# Nanobody variants against LSEI_1587

A surface that mixes apolar side chains, exposed backbone and positive charge poses a chemical problem: a binder has to make room for each kind of group, and must repay any polar group that it cuts off from water. The site considered here, on the UPF0213 protein LSEI_1587 from Lacticaseibacillus paracasei, presented that mixture across helices, strands and loops. All structures and binding effects described here came from computational prediction, and none was measured.

Target sequence: MATKTYYFYVLLCADGSFYGGFTDDVKARVATHNAGKGAKYTAQRLPVRLLYHQAFADKHDALSAEWHFKHQTRHRKEVFLEDHQVEWR

Starting nanobody (VHH): EVQLVESGGGLVQPGGSLTLSCAASGSVSSINAAAWYRQAPGKKRELVAGIAGTGRTFYADSVKGRFTISRDNAKNSVYLQMNSLRAEDTAVYYCAVTFRDSLLGEHWGQGTLVTVSS

Computed backbone of the complex, before any changes:
């Protein structure tokens, strides 16, 4: 029986903005964003790259992480990334 | 190793045209998404034009109707045709690309200077 993993992830858009998302396949989702089939936000700010992802066994935990990231100010998003040792510049 | 080489910049009079090119080399798959960005002295880097992996294009309002982005997958290259150039288009232009395998992330060229001066 396969155990499914869920991911919260953060992209750096080419204009320097951050995009938070949820997926069960990070590599495929990043490719979908760069294909222009992801979100309207990222499709206008290509190319994008993965900055951060975090695995969860519980889907609701991944969605909660996404929600909390998305509802932070830019400064707090920067602090979150720095706290996780992510180079975003 | 992946290498991006931008070319085509230079000095041109207002109303003139230039074609910028950005060629990828090394052990890479074909270009997926690409964009041209520019940075004028004292300003932040701004989007000029982009092309998604599907081929859908997008442009900054300031360049619509004057600039055209295109991609040649056989040559692993991206182009920016710039027509009706204005002094405000003076900047260093950068290409940014990602590849279809996406393992290498995004890559930026070193920049090519475009100067529009009467």
């Amino acid at each position: 029986m396969a155990t499914k993993t869920y991911y919260f992830y953060v992209l750096l858009c080419a204009d320097g903005s951050f995009y938070g998302g949820f997926t069960d396949d990070v590599k495929a989702r990043v490719a979908t964003h760069n294909a222009g089939k992801g979100a309207k936000y990222t499709a206008q700010r290509l190319p994008v790259r993965l900055l951060y992802h975090q695995a969860f066994a519980d889907k609701h935990d991944a969605l909660s992480a996404e929600w909390h990231f998305k509802h932070q100010t830019r400064h707090r998003k920067e602090v979150f990334l720095e706290d996780h040792q992510v180079e975003w510049r | 190793e992946v290498q991006l080489v931008e070319s085509g910049g230079g000095l041109v009079q207002p109303g003139g045209s230039l074609t910028l090119s950005c060629a990828a080399s090394g052990s890479v798959s074909s270009i997926n998404a690409a964009a041209w960005y520019r940075q004028a002295p004292g300003k932040k880097r701004e989007l000029v034009a982009g092309i998604a992996g599907t081929g859908r294009t997008f442009y900054a309002d300031s360049v619509k109707g004057r600039f055209t982005i295109s991609r040649d997958n056989a040559k692993n290259s991206v182009y920016l045709q710039m027509n009706s150039l204005r002094a405000e288009d003076t900047a260093v232009y950068y290409c940014a690309v990602t590849f279809r395998d996406s393992l290498l992330g995004e890559h930026w060229g070193q920049g090519t200077l475009v100067t529009v001066s009467s």

Residues were numbered sequentially along each chain, without an antibody numbering scheme. Each mutant carried one edit to the nanobody and was compared with the parent sequence, meaning the best design at that point.

## The CDR2 loop

G53S added a small hydroxyl side chain to a glycine in CDR2. The starting nanobody had no reliable placement on the target, so no partners could be assigned to G53. Predicted binding was probably weaker, and the edit was not kept. The mutant's placement was also uncertain. Glycine allows backbone angles that serine adopts less easily, which may have mattered in this loop.

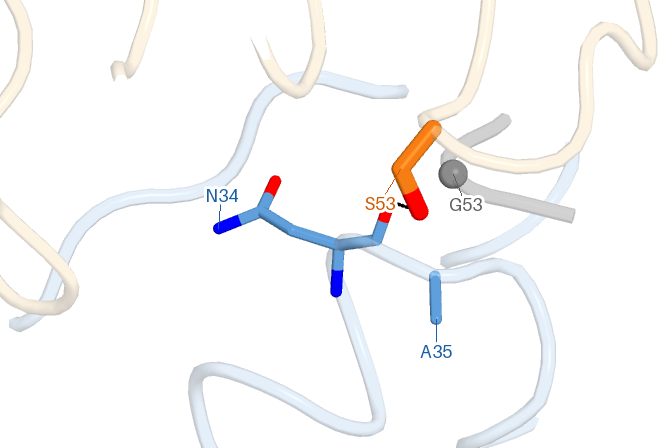
The nanobody edit G53S, with the old residue in gray, the new side chain in orange and target residues N34 and A35 in blue. Only one of the repeated predictions is pictured each time, with dashes for its possible hydrogen bonds; the text goes by what most predictions agree on, which may be fewer bonds.

Next door, A52L replaced a methyl group, whose contacts were likewise unknown, with a larger branched side chain. This mutant probably scored below the parent sequence and was set aside. It did not settle into a dependable binding mode, so no particular contact could account for the result.

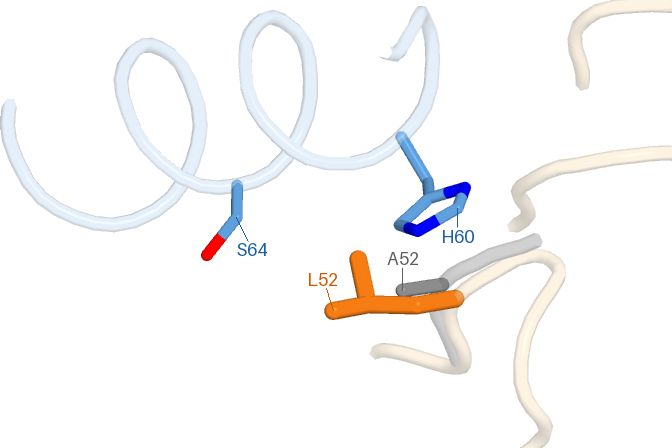
A52L near target H60 and S64, with the parent nanobody superposed on the mutant's pose.

## CDR1 and the base of CDR3

A96M put a long, flexible, apolar side chain at the start of CDR3, where the alanine had no established partner. The modelled interaction probably got weaker, and A96 stayed. The complex remained too uncertain to show what the methionine touched or why it fared this way.

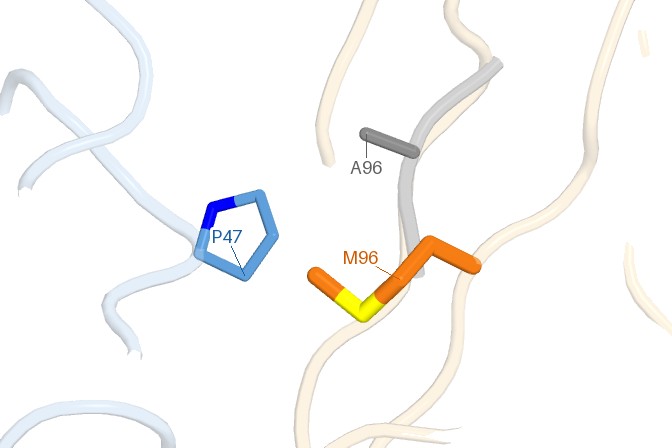
A96M in the nanobody, shown with target P47.

In CDR1, A33F exchanged another alanine with undefined contacts for an aromatic residue. The mutant probably came out behind in the prediction and was not carried forward. A phenyl ring offers much more surface to bury but also needs room, and without a trustworthy structure, crowding was only a possible explanation.

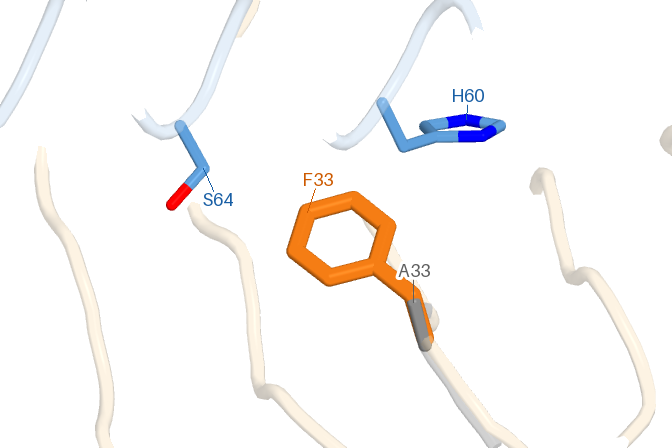
A33F with target H60 and S64, the parent nanobody overlaid on the mutant's pose.

A96L returned to the base of CDR3, still without known contacts for the alanine, and introduced a branched hydrocarbon. Predicted binding was about the same, so the parent sequence was retained. The orientation on the target stayed unresolved. Leucine appeared to be tolerated where methionine probably was not, suggesting that size alone did not govern this position.

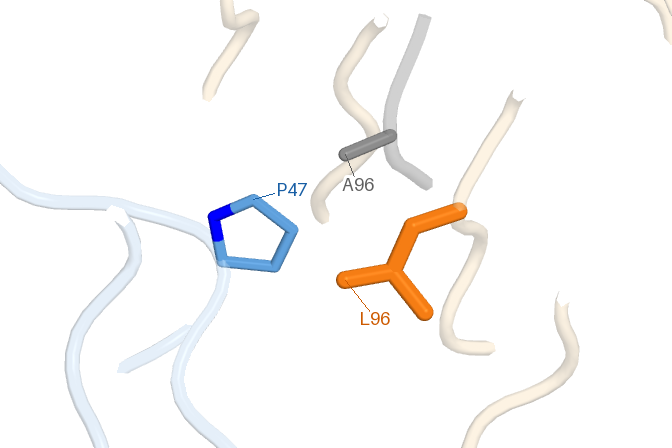
A96L at the base of CDR3, alongside target P47.

A96S kept the same unplaced position small but made it polar. It probably scored below the parent sequence and was dropped. Again there was no reliable interface to inspect. Taken together, the substitutions at position 96 hinted that alanine or leucine suited it better than a hydroxyl or a flexible thioether, though the evidence was thin.

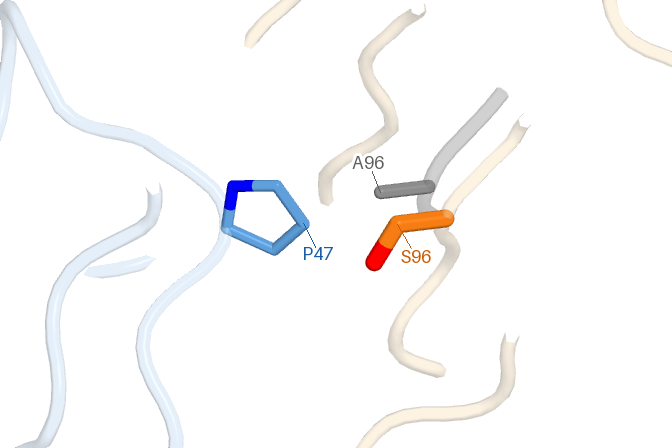
A96S, drawn with P47 of the target.

## Along the CDR3 loop

S102L turned a small polar residue in the middle of CDR3, with no assignable target contacts, into a hydrophobic one. Predicted binding was probably weaker, and serine was retained. The mutant could not be placed with confidence either, leaving the result without a structural explanation.

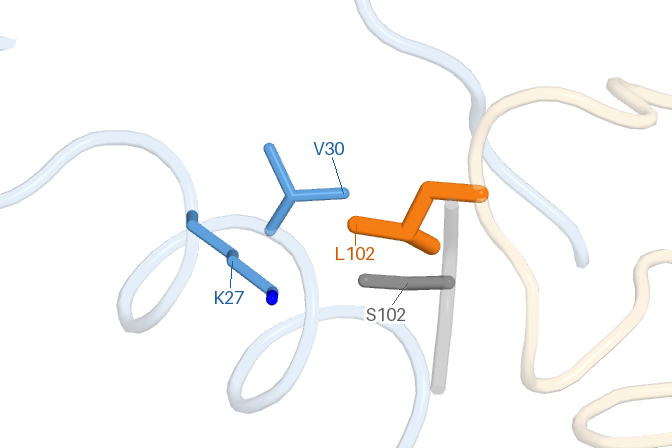
S102L in CDR3, with target residues K27 and V30.

E106L replaced a negatively charged side chain later in CDR3 with a hydrocarbon of similar size. As elsewhere in the starting design, the old residue's partners were unknown. The modelled interaction got far stronger, and this mutant became the parent sequence.

The complex now had a well-defined arrangement, in which nanobody L106 rested against target P47 and R49. A glutamate might seem the natural partner for an arginine, but the proline ring and the methylene groups of arginine also offer apolar surface. Leucine could plausibly cover that surface without the cost of stripping water from a carboxylate.

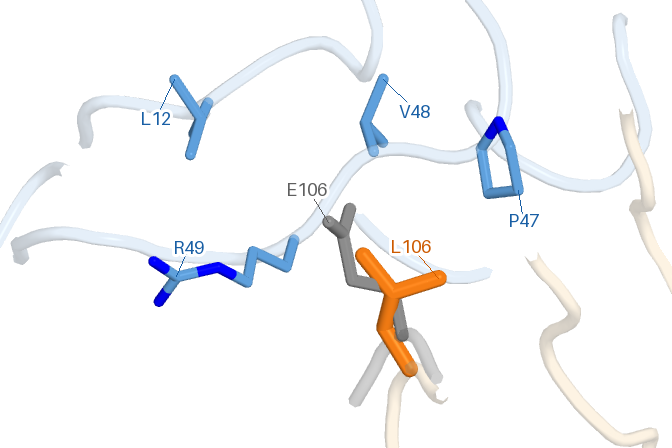
E106L beside target residues L12, P47, V48 and R49.

## CDR1 and CDR2 opposite target N34 and L46

With E106L in place, A33Q introduced a longer side chain ending in an amide. In the parent sequence, nanobody A33 nestled against target N34, L46 and P47. The mutant came out far behind in the prediction and was not kept.

A reliable binding mode was no longer found. The alanine methyl seemed to occupy a confined, partly apolar space that could not take glutamine. A limit on size would also fit the probable setback from phenylalanine at this position.

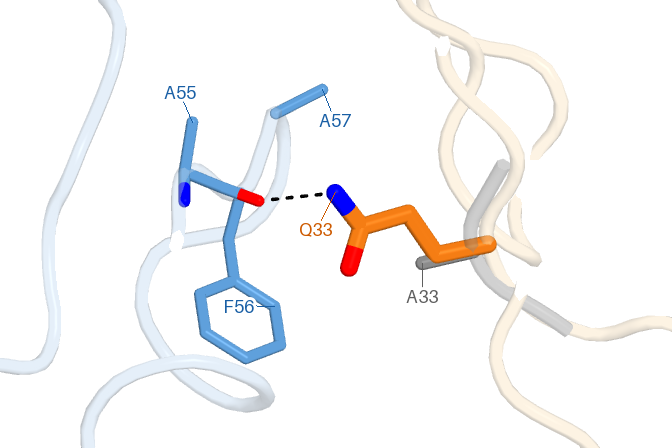
A33Q with target A55, F56 and A57, the parent nanobody laid over the mutant's pose.

A52L was then made in the background containing L106, where nanobody A52 only grazed target N34, A35, G36 and L46. Predicted binding was far weaker, so the alanine remained.

The leucine mutant had no dependable placement. Light contact with several neighbors does not necessarily mean that there is a cavity to fill. Here the alanine probably allowed CDR2 to approach the target more closely than leucine could.

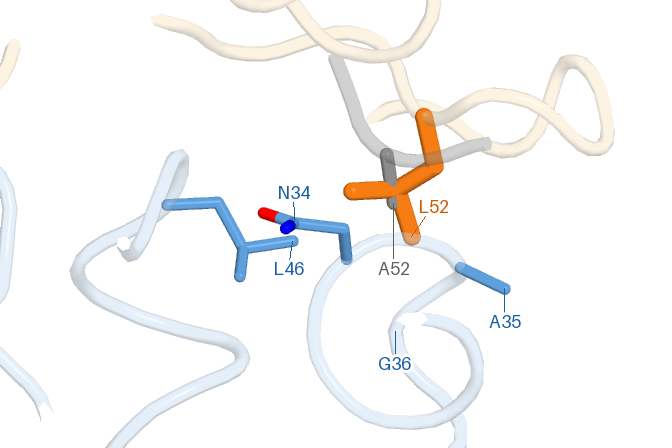
A52L among target residues N34, A35, G36 and L46.

F58R exchanged an aromatic ring in CDR2 for a flexible, positively charged side chain. The phenylalanine had lain against target Q44 and L46. This edit was predicted to weaken binding greatly and was left out.

The arginine's contacts could not be read, because the model lost its defined orientation. Removing apolar cover from target L46 was a likely cause, and bringing a positive charge near target R45 may have added to the cost.

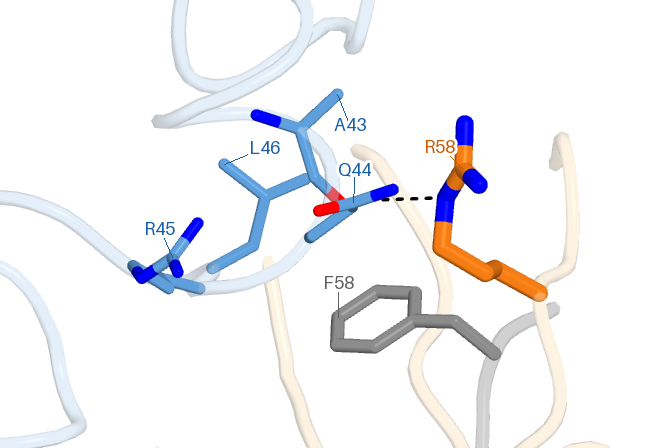
F58R next to the target segment A43, Q44, R45 and L46.

N32S shortened a polar side chain in CDR1 that had made only glancing contact with target N34. The mutant scored above the parent sequence and replaced it, so later designs carried N32S/E106L.

Nanobody S32 brushed target N34 just as lightly, and the contacts therefore did not explain the gain. The smaller residue may have eased the local fit or favored a suitable CDR1 conformation.

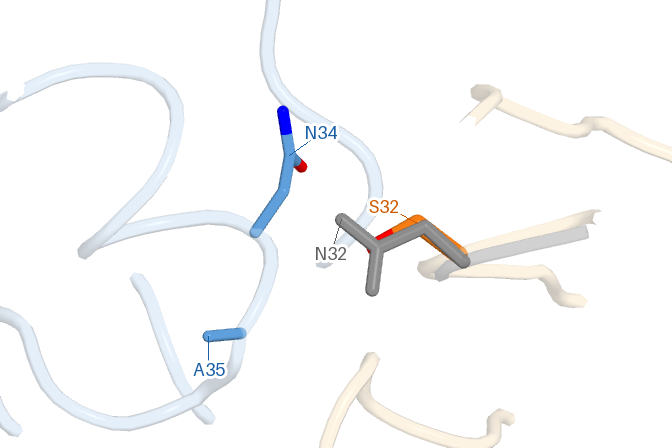
N32S in CDR1, shown with target N34 and A35.

## CDR3 and the target strands

L104K placed a positive charge at a CDR3 position where leucine had no consistent contact with the target. The modelled interaction got weaker, and L104 was retained.

The lysine found no stable partner either, but contacts changed elsewhere. Nanobody R56, F58 and L103 gained packing against target A43, R45 and K27, respectively. Meanwhile, the nanobody's framework residue Y37 lost its contacts with target A14 and D15 and its hydrogen bond to the backbone of target L46. The edit may have shifted the whole nanobody, trading a useful framework anchor for less valuable contacts.

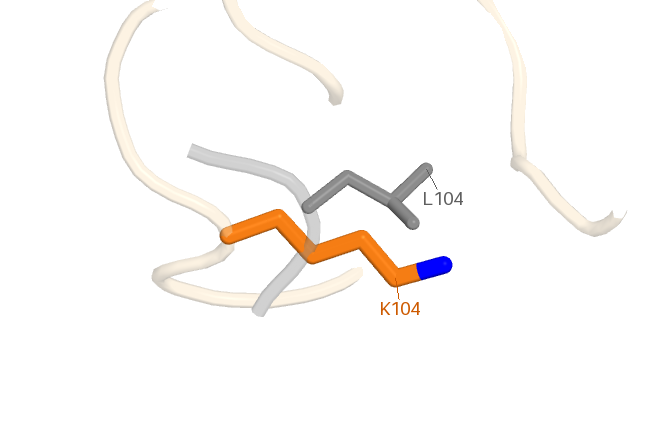
L104K in the nanobody, with no target residue near enough to be drawn.

L106W enlarged the leucine that sat against target P47 and R49 to a broad aromatic side chain. Predicted binding was stronger, and the mutant became the parent sequence, with S32 retained.

The tryptophan kept both partners and also reached target L12, C13, A14 and V48. In addition, nanobody L104 now lay against target L50. The indole ring thus spanned two strand segments and their adjoining loop residues, and covering more of this largely apolar patch probably accounted for the improvement.

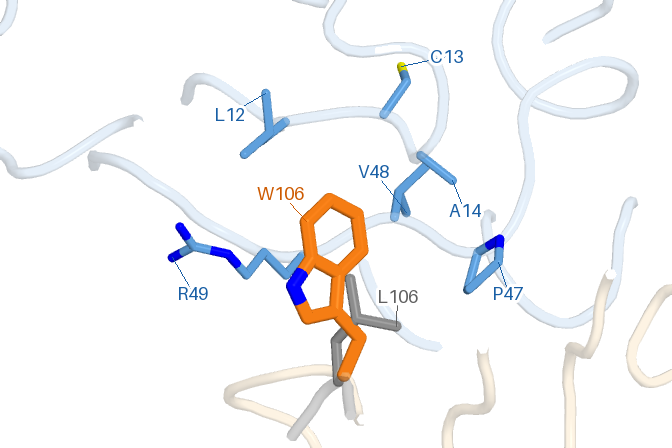
L106W with target residues L12, C13, A14, P47, V48 and R49.

W106F reduced the indole, which touched target L12, C13, A14, P47, V48 and R49, to a single ring. The two designs came out about level in the prediction, and W106 stayed in the parent sequence.

Phenylalanine preserved all of those contacts except the one with target L12. This suggested that an aromatic face over the rest of the patch supplied most of the benefit, and that neither the reach to L12 nor the indole NH was essential.

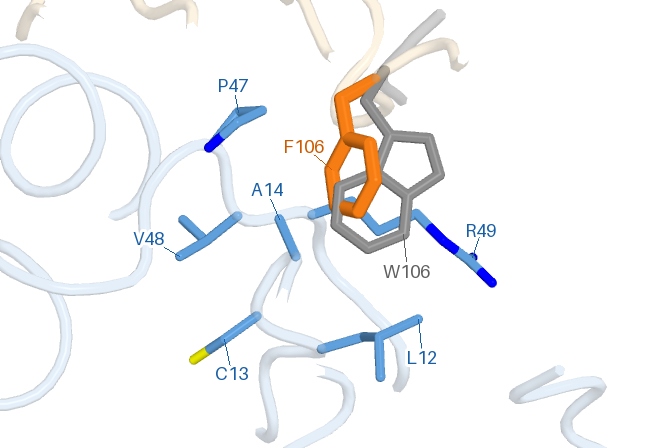
W106F against the target segments L12 to A14 and P47 to R49.

## CDR2 and the target backbone

G53S was made in the parent sequence containing S32 and W106. Here nanobody G53 formed a backbone-to-backbone hydrogen bond with target N34. The mutant scored far below the parent sequence and was not adopted.

Serine kept that hydrogen bond, but its surroundings changed. Nanobody T54 lost its backbone hydrogen bond with target A35 and its packing against target K37, while nanobody T98 lost contact with target N34. In exchange, nanobody A52 and F58 gained packing against target A35 and A43, respectively, and nanobody R56 formed a hydrogen bond to the backbone of target G36. The added side chain probably forced CDR2 into a less favorable fit, consistent with the tentative result for this edit in the starting design.

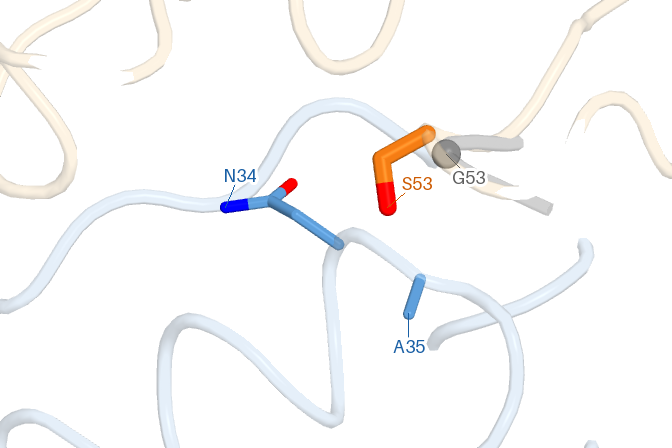
G53S in CDR2, beside target N34 and A35.

A52L was applied to the same parent sequence, in which the alanine lay at the edge of contact with target N34, A35, G36 and L46. The modelled interaction got far weaker, and A52 was kept.

The mutant could no longer be positioned reliably. Leucine had now fallen behind in three backgrounds, tentatively in the starting design and by a wide margin in both that had a defined interface. Too little room between CDR2 and the target was the simplest interpretation.

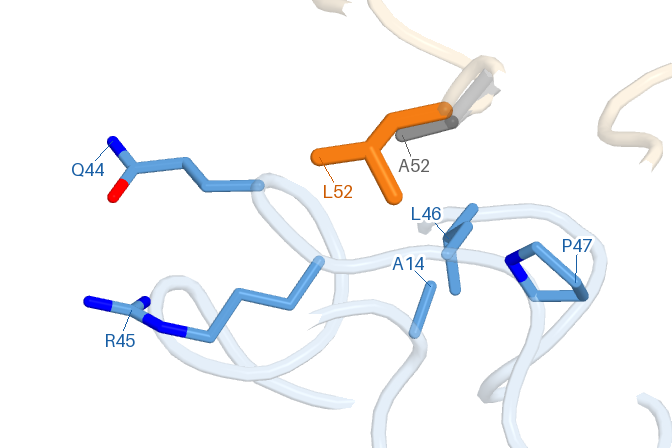
A52L with target A14, Q44, R45, L46 and P47, the parent nanobody superposed on the mutant's pose.

## The interface as a whole

The best design in the series carried N32S/E106W relative to the start. Its predicted binding was far stronger than that of the starting nanobody, and its interface was modelled with confidence.

Final sequence: EVQLVESGGGLVQPGGSLTLSCAASGSVSSISAAAWYRQAPGKKRELVAGIAGTGRTFYADSVKGRFTISRDNAKNSVYLQMNSLRAEDTAVYYCAVTFRDSLLGWHWGQGTLVTVSS

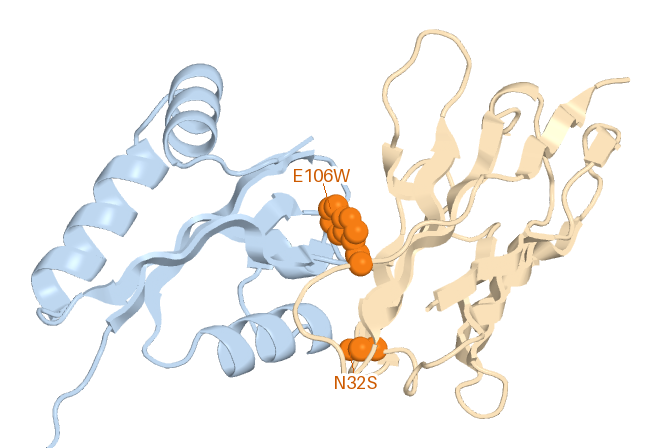
The whole final complex, with the target in pale blue, the nanobody in pale orange and the side chains changed by N32S/E106W as orange spheres.

The modelled interface centered on target L46 and P47. Nanobody A33, A96, T98 and W106 gathered around the proline, while A33 and F58 met the leucine and Y37 hydrogen-bonded to its backbone. The framework residues Y37 and W108 covered target A14. In CDR3, L103 lay against target K27 and A31, and L104 against target L50. In CDR2, G53 and T54 made backbone hydrogen bonds to target N34 and A35. Nanobody Y37, T54, T98, L103 and W108 were never edited, so their roles rested on modelled contacts alone.

The predictions favored a large apolar side chain at nanobody position 106, with tryptophan and phenylalanine about equal, leucine behind them and glutamate far behind. They also favored phenylalanine over arginine at 58 and leucine over lysine at 104. Near target N34 they preferred small residues: serine at 32, alanine at 33 and 52, and glycine at 53. Nothing tried at 96 or 102 improved on the original residues, though those comparisons lacked a defined interface. The changes to avoid, on this computed evidence, were added bulk where CDR1 and CDR2 approached the target closely, and charge in place of the apolar side chains at 58, 104 and 106.